# Designing an antibody Fv against a Mucilaginibacter sigma-70 factor

The binder covered a mostly helical surface near the N-terminus of an RNA polymerase sigma-70 factor from Mucilaginibacter. Nonpolar side chains lay there among acidic and basic ones, and neighbouring loops completed the site.

Target sequence: MIKPDTYSDRELLIALHCGDKKAFEALYFRYFAPLSSYAFKKLQDEYVVTELVQDVFVDIWKKRETLDTDGEVAGLLYAMMRNKALHELRARIIQSKHIEEFTQLHKNDTADVLTDGLYARQMEEKMLQAVNRLSPQCKNAFTLSRYEHLSYKEIAEKMSISVNTVEKHIGKALQHLRQEFQEYHLPVIILLGLMELAIQK

Starting Fv: VH: QVQLKQSGPGLVQPGGSLSITCTVSGFSLTDYGVHWVRQSPGKGLEWLGVIRSDGKTDYNTPFTSRLSINKDNSKSQVFFKMNSLQSNDTAIYYCARSTFERGPSLDYWGQGTLVTVSA VL: DIQMTQSPVILSVSPGERVSFSCRASQSVKKFLHWYQQRTNGSPRLLIKYADILQSGIPSRFSGSGSGTDFTLSINSVESEDIADYYCQQSDSLPLTFGAGTKLELK

Co-folded model of the target and the binder:
Amino acid sequence: MIKPDTYSDRELLIALHCGDKKAFEALYFRYFAPLSSYAFKKLQDEYVVTELVQDVFVDIWKKRETLDTDGEVAGLLYAMMRNKALHELRARIIQSKHIEEFTQLHKNDTADVLTDGLYARQMEEKMLQAVNRLSPQCKNAFTLSRYEHLSYKEIAEKMSISVNTVEKHIGKALQHLRQEFQEYHLPVIILLGLMELAIQK
Amino acid sequence: QVQLKQSGPGLVQPGGSLSITCTVSGFSLTDYGVHWVRQSPGKGLEWLGVIRSDGKTDYNTPFTSRLSINKDNSKSQVFFKMNSLQSNDTAIYYCARSTFERGPSLDYWGQGTLVTVSA
Amino acid sequence: DIQMTQSPVILSVSPGERVSFSCRASQSVKKFLHWYQQRTNGSPRLLIKYADILQSGIPSRFSGSGSGTDFTLSINSVESEDIADYYCQQSDSLPLTFGAGTKLELK
């Protein structure tokens, strides 16, 4: 388990190139929310966005050995996300033209776009529930690290505890979240799929 | 804040055993691997082995039959044991931390333990 | 095992001079090359990781470059506290291997 902000993006990219699972996890936790937000602005569909973010991380893992370790990992991730979002938008345009042609033949047959992203909301709700089941200290440390991007030293100062205690809280939180999501379909599929690919390789 | 503190120097008779305890602070042994490296005038810096965050070990081939690395995560201690020491095993022995399992750098080192194998 | 060859054995320079240390690997180690400083009676200290990333707390006068088989550590303006032995180490494959070192001394 790699602590947030301990390592630069460049260092995580180099370790990822070598096949380090902890570096992959650190990149995932660092970029999941920003990539989701970016894609949601384009697609307005939480379920599709979650799938595309998963696909980005599956793809970066698969091609890890060919990555340019001198490159900017944020730029790479956003470029991959943009390309997947554009591909999805193109598919929607083609599908819409097909539906328009069909509708003209059959009149007024309007397809409702699933707008609520029920599956993605269920996964987000499960993530929030898992975070809420953490002890108050673990939850606070994890939230400050994951969503506020504070270093362990900054978290220790803010919580009036030692850095060693922050490390224990974050480690316990990550272990708990891994266990919670091993049994669920989509976020755990990314972690389990990466573990299965690493074992097969 | 990250520290690795090693047990003190040892005098070992030929054929004897060496035990060094590396006590770590500022990090958890469930998150970081610990490597062992020795330094001698004849061979310089020589990697001996590693105990990883998950407890798996790898040893440098010449030492596989006589080296054992174990740990106690709750006590923050790594235990290095080497048997059948000879005079060419006289060296300073270091424990060192790494974060990544593959491609590691060794970012923090213990103070070293001088081990002398008397003739 | 991957052999690491450092040159020269000794570097003698005046304070304020730029100095470069060479490390060559017997086969490609990609970017998995690290540099350490060891002062007299001290433990090794990580300076540069992955060929060119400065370790936290290391002065910016230190820099690294290279990939594959040829690597360079540079100090752009040597200070008296830089008197030490310098080692390269590869981590592309086990066993981890170190160079024999280069001693930096002041004239």
């Amino acid at each position: 388990m790699i602590k947030p902000d301990t390592y630069s993006d460049r260092e995580l990219l180099i370790a990822l190139h070598c096949g380090d699972k902890k570096a992959f996890e650190a990149l995932y936790f660092r970029y999941f929310a920003p990539l989701s937000s970016y894609a949601f602005k384009k697609l307005q569909d939480e379920y599709v966005v979650t799938e595309l973010v998963q696909d980005v991380f599956v793809d970066i893992w698969k091609k890890r050995e060919t990555l340019d370790t001198d490159g900017e990992v944020a730029g790479l991730l956003y470029a991959m996300m943009r390309n997947k979002a554009l591909h999805e938008l193109r598919a929607r345009i083609i599908q819409s033209k097909h539906i328009e042609e069909f509708t003209q033949l059959h009149k007024n047959d309007t397809a409702d776009v699933l707008t609520d992203g029920l599956y993605a909301r269920q996964m987000e709700e499960k993530m929030l529930q898992a975070v809420n089941r953490l002890s108050p200290q673990c939850k606070n440390a994890f939230t400050l690290s994951r969503y506020e991007h504070l270093s362990y030293k900054e978290i220790a100062e803010k919580m009036s505890i030692s850095v060693n205690t922050v490390e224990k809280h974050i480690g316990k939180a990550l272990q708990h979240l891994r266990q919670e999501f091993q049994e669920y379909h989509l976020p755990v599929i990314i972690l389990l799929g990466l573990m299965e690919l690493a074992i097969q390789k | 804040q990250v520290q690795l503190k090693q047990s003190g120097p040892g005098l070992v008779q030929p054929g004897g055993s060496l035990s060094i305890t590396c006590t770590v602070s500022g990090f958890s042994l469930t998150d970081y691997g610990v490597h062992w490296v020795r330094q001698s005038p004849g061979k310089g810096l020589e990697w001996l082995g590693v105990i990883r965050s998950d407890g798996k070990t790898d040893y440098n081939t010449p030492f596989t039959s006589r080296l054992s690395i174990n740990k106690d995560n709750s006590k923050s201690q790594v235990f290095f044991k080497m048997n059948s020491l000879q005079s060419n095993d006289t060296a300073i022995y270091y424990c060192a931390r790494s974060t990544f399992e593959r491609g590691p750098s060794l970012d923090y080192w213990g103070q070293g333990t001088l081990v002398t194998v008397s003739a | 095992d991957i052999q690491m060859t450092q040159s020269p054995v000794i570097l003698s320079v005046s304070p304020g001079e730029r100095v470069s240390f060479s490390c060559r690997a017997s086969q490609s180690v990609k970017k998995f090359l690290h540099w350490y400083q060891q002062r007299t009676n001290g433990s090794p200290r990580l300076l540069i990781k992955y060929a060119d990333i400065l370790q936290s707390g290391i002065p910016s006068r230190f820099s690294g470059s290279g990939s594959g088989t040829d690597f360079t550590l540079s100090i752009n303006s040597v200070e008296s506290e830089d008197i030490a032995d310098y080692y390269c180490q590869q981590s592309d494959s086990l066993p981890l291997t170190f160079g024999a070192g280069t001693k930096l001394e002041l004239k």

Binding was never measured, and all structures and outcomes described here came from structure prediction. Numbering runs sequentially along each chain rather than following an antibody scheme. Binder residues are labelled VH or VL, and unlabelled residues belong to the target. Each variant was built on, and compared with, the best design so far, called the parent.

## 1. VL D52K

VL Asp52, in CDR-L2, formed a salt bridge with Arg10. Changing it to lysine gave a worse predicted binder, and the parent was kept. The variant could not be placed reliably on the target. Reversing the charge probably turned an attraction to Arg10 into repulsion.

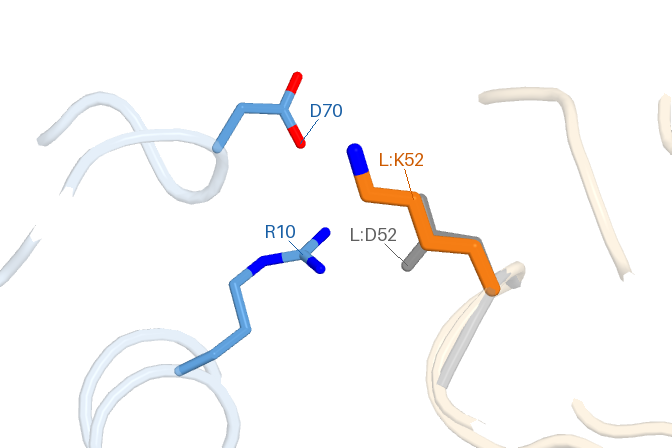
VL D52K laid onto the parent's pose, with the old side chain gray, the new one orange, and target Arg10 and Asp70 blue. Dashes in these pictures mark polar contacts in a single prediction; the text counts only contacts that most of the models share.

## 2. VH T99V and VH R102K

In CDR-H3, VH Thr99 rested against Tyr7 and VH Arg102 against Cys18. In the presence of T99V and R102K, predicted binding was enhanced, and both were carried forward.

VH Val99 touched Ile2 as well as Tyr7 and made a backbone hydrogen bond to Lys22, while VH Lys102 stayed on Cys18. Replacing threonine's hydroxyl with a methyl may suit those hydrophobic neighbours, but neither change was tested alone.

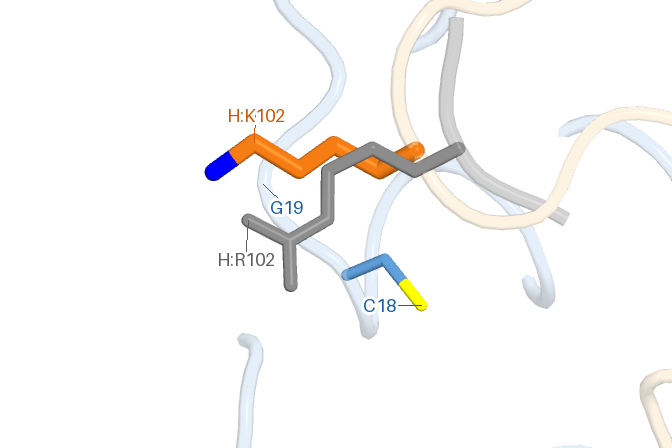
VH R102K beside target Cys18 and Gly19.

## 3. VH S105F

VH Ser105, in CDR-H3, had no consistent contact with the target. Introduced into this binder, S105F was roughly neutral for predicted binding and was not adopted. The new ring grazed Glu11, while VH Phe100 lost its contact with that residue, so the effects may have cancelled.

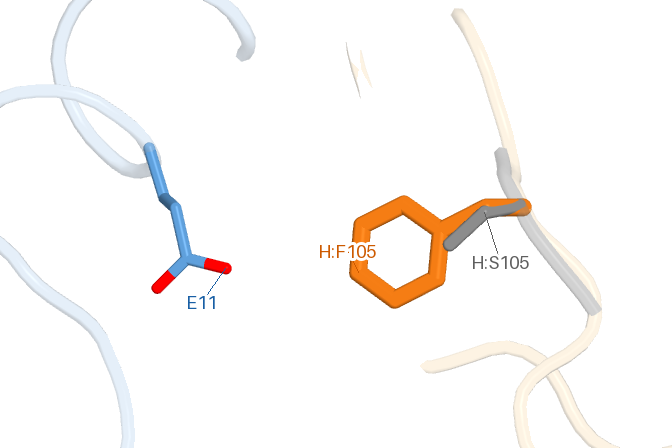
VH S105F near target Glu11, with the parent laid onto the variant's pose.

## 4. VL F32P

VL Phe32, in CDR-L1, lay against Ile14 and Cys18. The F32P variant showed a gain in predicted affinity and became the parent.

VL Pro32 touched only Cys18, but VH Lys102 now reached Gly19. Proline may have restrained the loop in a useful shape, or removing the bulky ring may have let CDR-H3 settle closer.

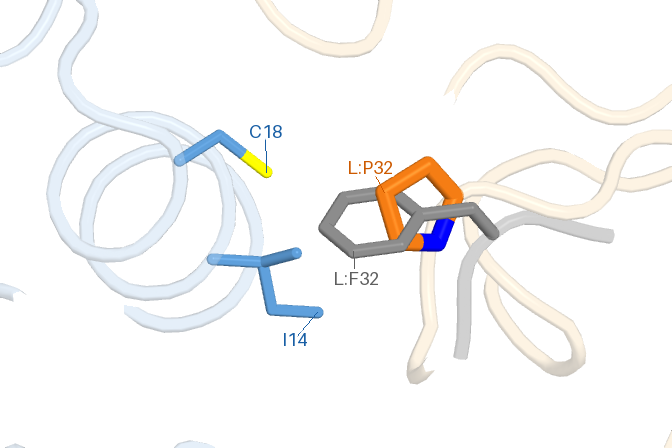
VL F32P beside target Ile14 and Cys18.

## 5. VH F100T

VH Phe100, in CDR-H3, nestled among Ile2, Glu11, Leu12, Ala15, Asp20 and Ala23. After F100T, the Fv was predicted to bind far more loosely, and the parent stood. No dependable binding orientation emerged. A small, polar threonine probably could not cover the largely nonpolar patch beneath the ring.

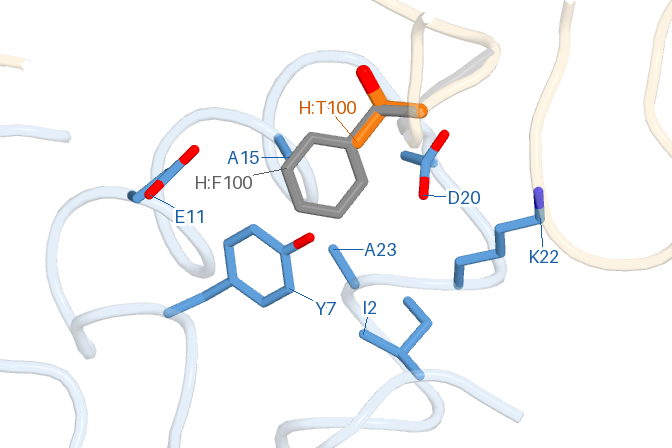
VH F100T laid onto the parent's pose, among target Ile2, Tyr7, Glu11, Ala15, Asp20, Lys22 and Ala23.

## 6. VH S105F

In the parent now carrying VL Pro32, VH Ser105 still lacked a stable contact. Changing it to phenylalanine gave a better predicted binder, which became the parent.

The ring brushed Tyr7 as well as Glu11, and VH Phe100 again gave up Glu11. Only VL F32P separated this variant from variant 3, so the proline may have shifted the fit enough to make the ring useful. A change's value can depend on the rest of the binder.

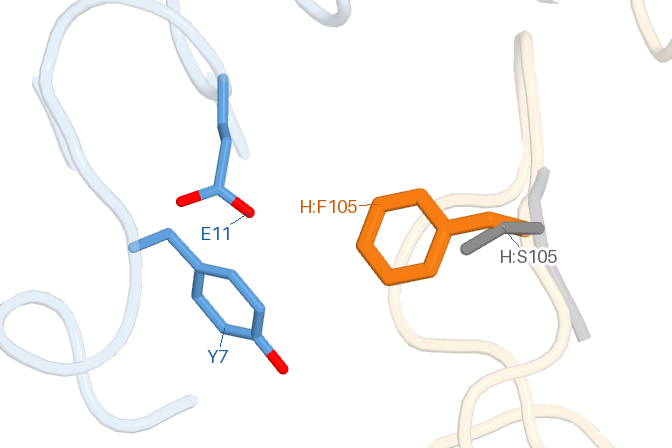
VH S105F beside target Tyr7 and Glu11.

## 7. VH F100M and VH K102R

VH Phe100 now contacted Tyr7, Leu12, Ala15, Asp20 and Ala23. VH Lys102 lay along Cys18, Gly19 and Asp20, with a backbone hydrogen bond to Asp20. With F100M and K102R present, predicted binding was greatly diminished, and neither was kept.

VH Arg102 preserved the lysine's contacts. VH Met100 held Ala15 and Asp20 and reached Ile2, but lost Tyr7, Leu12 and Ala23. This suggested the missing ring as the cause, although the paired changes could not establish it.

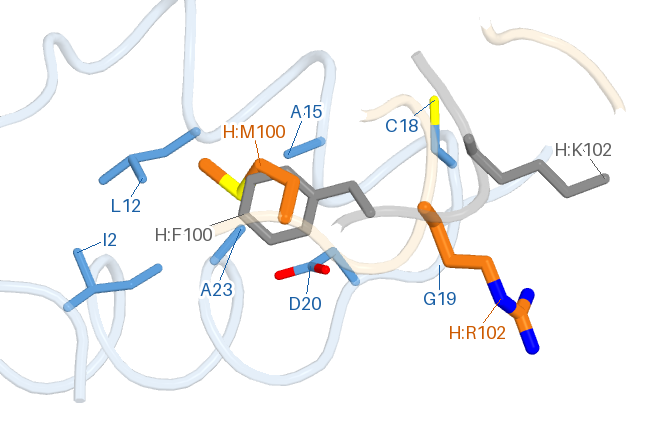
VH F100M and K102R with target Ile2, Leu12, Ala15, Cys18, Gly19, Asp20 and Ala23.

## 8. VL K49Y and VL Y50H

Framework residue VL Lys49 lay against Glu11 and formed a salt bridge with it, while VL Tyr50, in CDR-L2, covered Glu11 and Ile14. Introduced together, K49Y and Y50H were a large setback for predicted binding and were dropped.

The complex could not be modelled with confidence. Losing the positive charge, shrinking the neighbouring ring, or both may have been responsible.

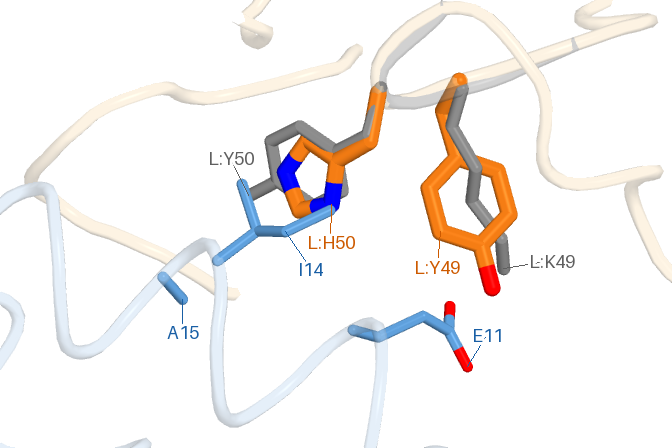
VL K49Y and Y50H laid onto the parent's pose, near target Glu11, Ile14 and Ala15.

## 9. VH E101R

VH Glu101, in CDR-H3, made a salt bridge with Lys22 and a backbone hydrogen bond to Asp20. The E101R variant showed a large loss of predicted affinity and was set aside.

The backbone bond survived and VL Lys30 gained contact with His17, but the salt bridge disappeared. Lys22 probably needed an oppositely charged partner.

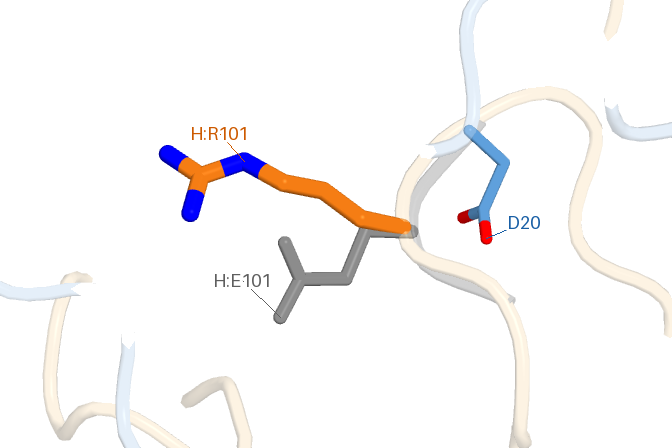
VH E101R near target Asp20, with the parent laid onto the variant's pose.

## 10. VH D31R and VL P32S

VH Asp31, in CDR-H1, touched Met1 and hydrogen-bonded to its backbone, while its own backbone bonded to Lys22. VL Pro32 rested on Cys18. After D31R and P32S, the Fv was expected to bind more loosely, so the parent remained.

VH Arg31 kept the Lys22 bond but left Met1 for Tyr147 and His149, bonding to the Tyr147 backbone, and VH Thr30 bonded to the Glu148 backbone. However, VL Ser32 only skimmed Cys18, VH Ser53 lost its hydrogen bond to Lys22, and VH Val99 lost Ile2. The new contacts apparently did not repay these losses, though neither change could be blamed alone.

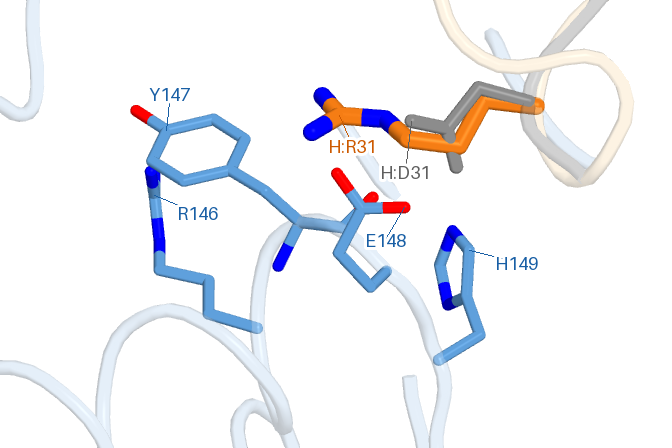
VH D31R near target Arg146, Tyr147, Glu148 and His149, with the parent laid onto the variant's pose.

## 11. VH F100L

VH Phe100 spanned Tyr7, Leu12, Ala15, Asp20 and Ala23. Changing it to leucine gave a far worse predicted binder, which was discarded. VH Leu100 retained only Asp20. Taken with the threonine and methionine variants, this suggested that the patch needed a broad, flat ring as well as hydrophobicity.

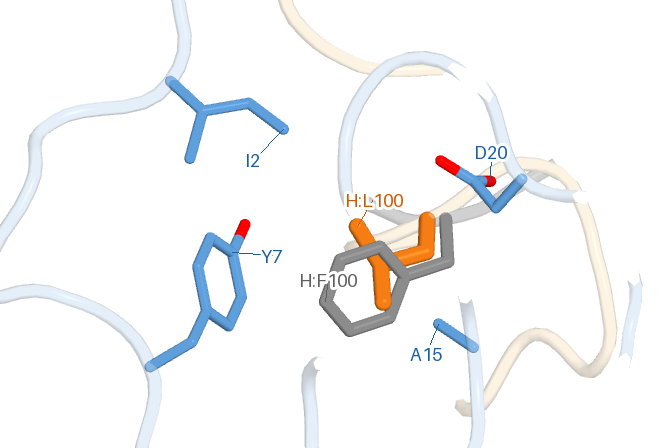
VH F100L near target Ile2, Tyr7, Ala15 and Asp20, with the parent laid onto the variant's pose.

## 12. VH F105G

VH Phe105 made only glancing contact with Tyr7 and Glu11. In the presence of F105G, modelled binding was sharply diminished, and phenylalanine stayed.

VH Gly105 had no lasting contact, VH Ser53 lost its bond to Lys22, and VL Lys30 reached His17. The ring's light contacts hardly explained so large an effect, and glycine may also have made CDR-H3 too flexible.

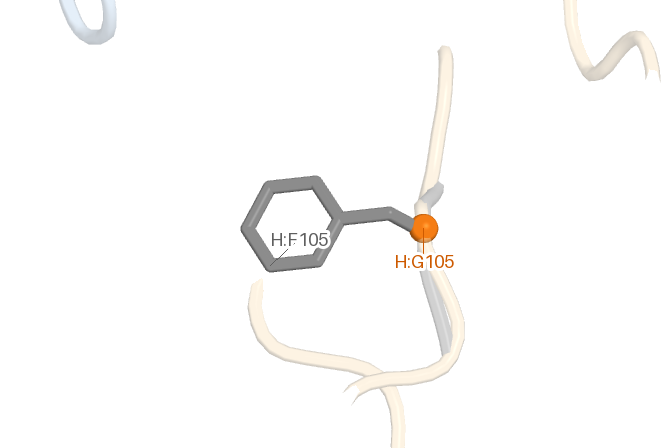
VH F105G, with the parent laid onto the variant's pose and no target residue near enough to draw.

## 13. VL Y50R

VL Tyr50 lay across Glu11 and Ile14. Introduced alone, Y50R was a major setback for predicted binding and was not retained.

The variant's position on the target was uncertain. Although arginine could in principle pair with Glu11, VL Lys49 already did so, and tyrosine probably offered Ile14 a better packing surface.

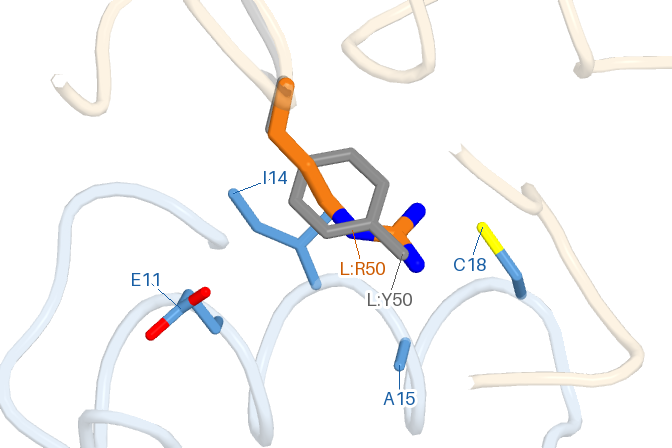
VL Y50R laid onto the parent's pose, near target Glu11, Ile14, Ala15 and Cys18.

## 14. VH F105A

VH Phe105 sat just within reach of Tyr7 and Glu11. The F105A variant showed a loss of predicted affinity, leaving the parent in place.

VH Ala105 made no consistent contact, although VH Phe100 regained Ile2 and Glu11. The penalty was milder than with glycine, which would fit a role for both side-chain bulk and backbone restraint.

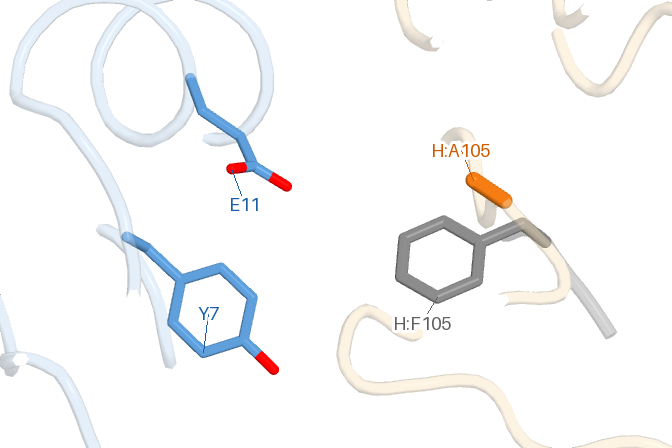
VH F105A beside target Tyr7 and Glu11.

## 15. VH D107W

VH Asp107, near the end of CDR-H3, lightly touched Tyr7. After D107W, the Fv was predicted to bind much more loosely, and the change was rejected.

VH Trp107 found no stable partner on the target. The contacts did not explain the size of the loss, but aspartate may have supported the base of the loop.

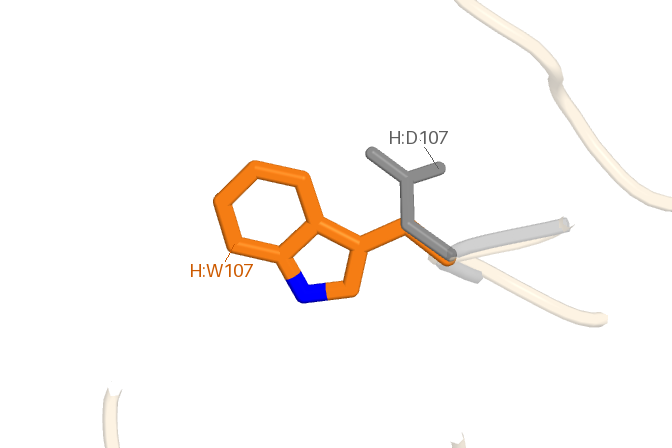
VH D107W, with the parent laid onto the variant's pose and no target residue near enough to draw.

## 16. VH E101L

VH Glu101 paired with Lys22 through its side chain and with Asp20 through its backbone. Changing it to leucine gave a far worse predicted binder, and the parent was kept.

As with arginine, only the backbone bond remained. Because leucine is uncharged, the lost salt bridge seemed a better explanation for both results than repulsion alone.

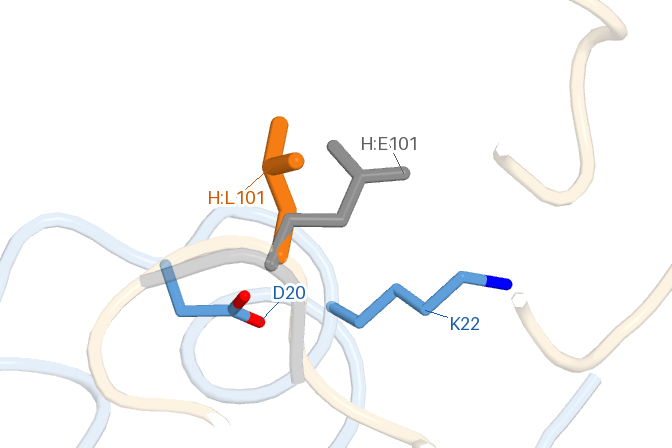
VH E101L beside target Asp20 and Lys22.

## What this target wants from a binder

The best design was variant 6, carrying VH T99V, R102K and S105F with VL F32P. Its predicted binding was far better than that of the starting Fv, and its interface was modelled with moderate confidence.

Final Fv: VH: QVQLKQSGPGLVQPGGSLSITCTVSGFSLTDYGVHWVRQSPGKGLEWLGVIRSDGKTDYNTPFTSRLSINKDNSKSQVFFKMNSLQSNDTAIYYCARSVFEKGPFLDYWGQGTLVTVSA VL: DIQMTQSPVILSVSPGERVSFSCRASQSVKKPLHWYQQRTNGSPRLLIKYADILQSGIPSRFSGSGSGTDFTLSINSVESEDIADYYCQQSDSLPLTFGAGTKLELK

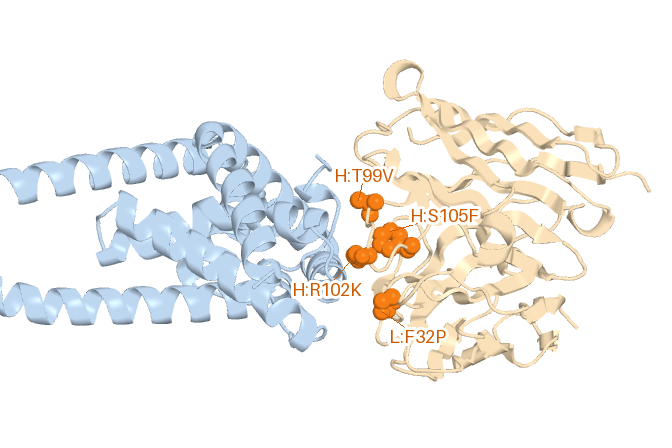
The final complex, with the target pale blue, the binder pale orange, and side chains that differ from the start as orange spheres.

The predictions favored an interface built around CDR-H3, with phenylalanine at VH 100 covering Tyr7, Leu12, Ala15 and Ala23, and an acidic side chain at VH 101 facing Lys22. Beside these, they favored tyrosine at VL 50 over Glu11 and Ile14, and aspartate at VL 52 opposite Arg10. VL Lys49 complemented Glu11, but was never changed alone.

Predicted binding also benefited from VH Val99 and VH Lys102 as a pair, from a compact proline at VL 32 and, with that proline present, from a bulky ring at VH 105.

The predictions argued against replacing the VH Phe100 ring with a non-aromatic side chain, breaking the salt bridges to Arg10 or Lys22, and placing arginine at VL 50. They also disfavored shrinking VH Phe105 or replacing VH Asp107 with tryptophan, even though both residues scarcely met the target.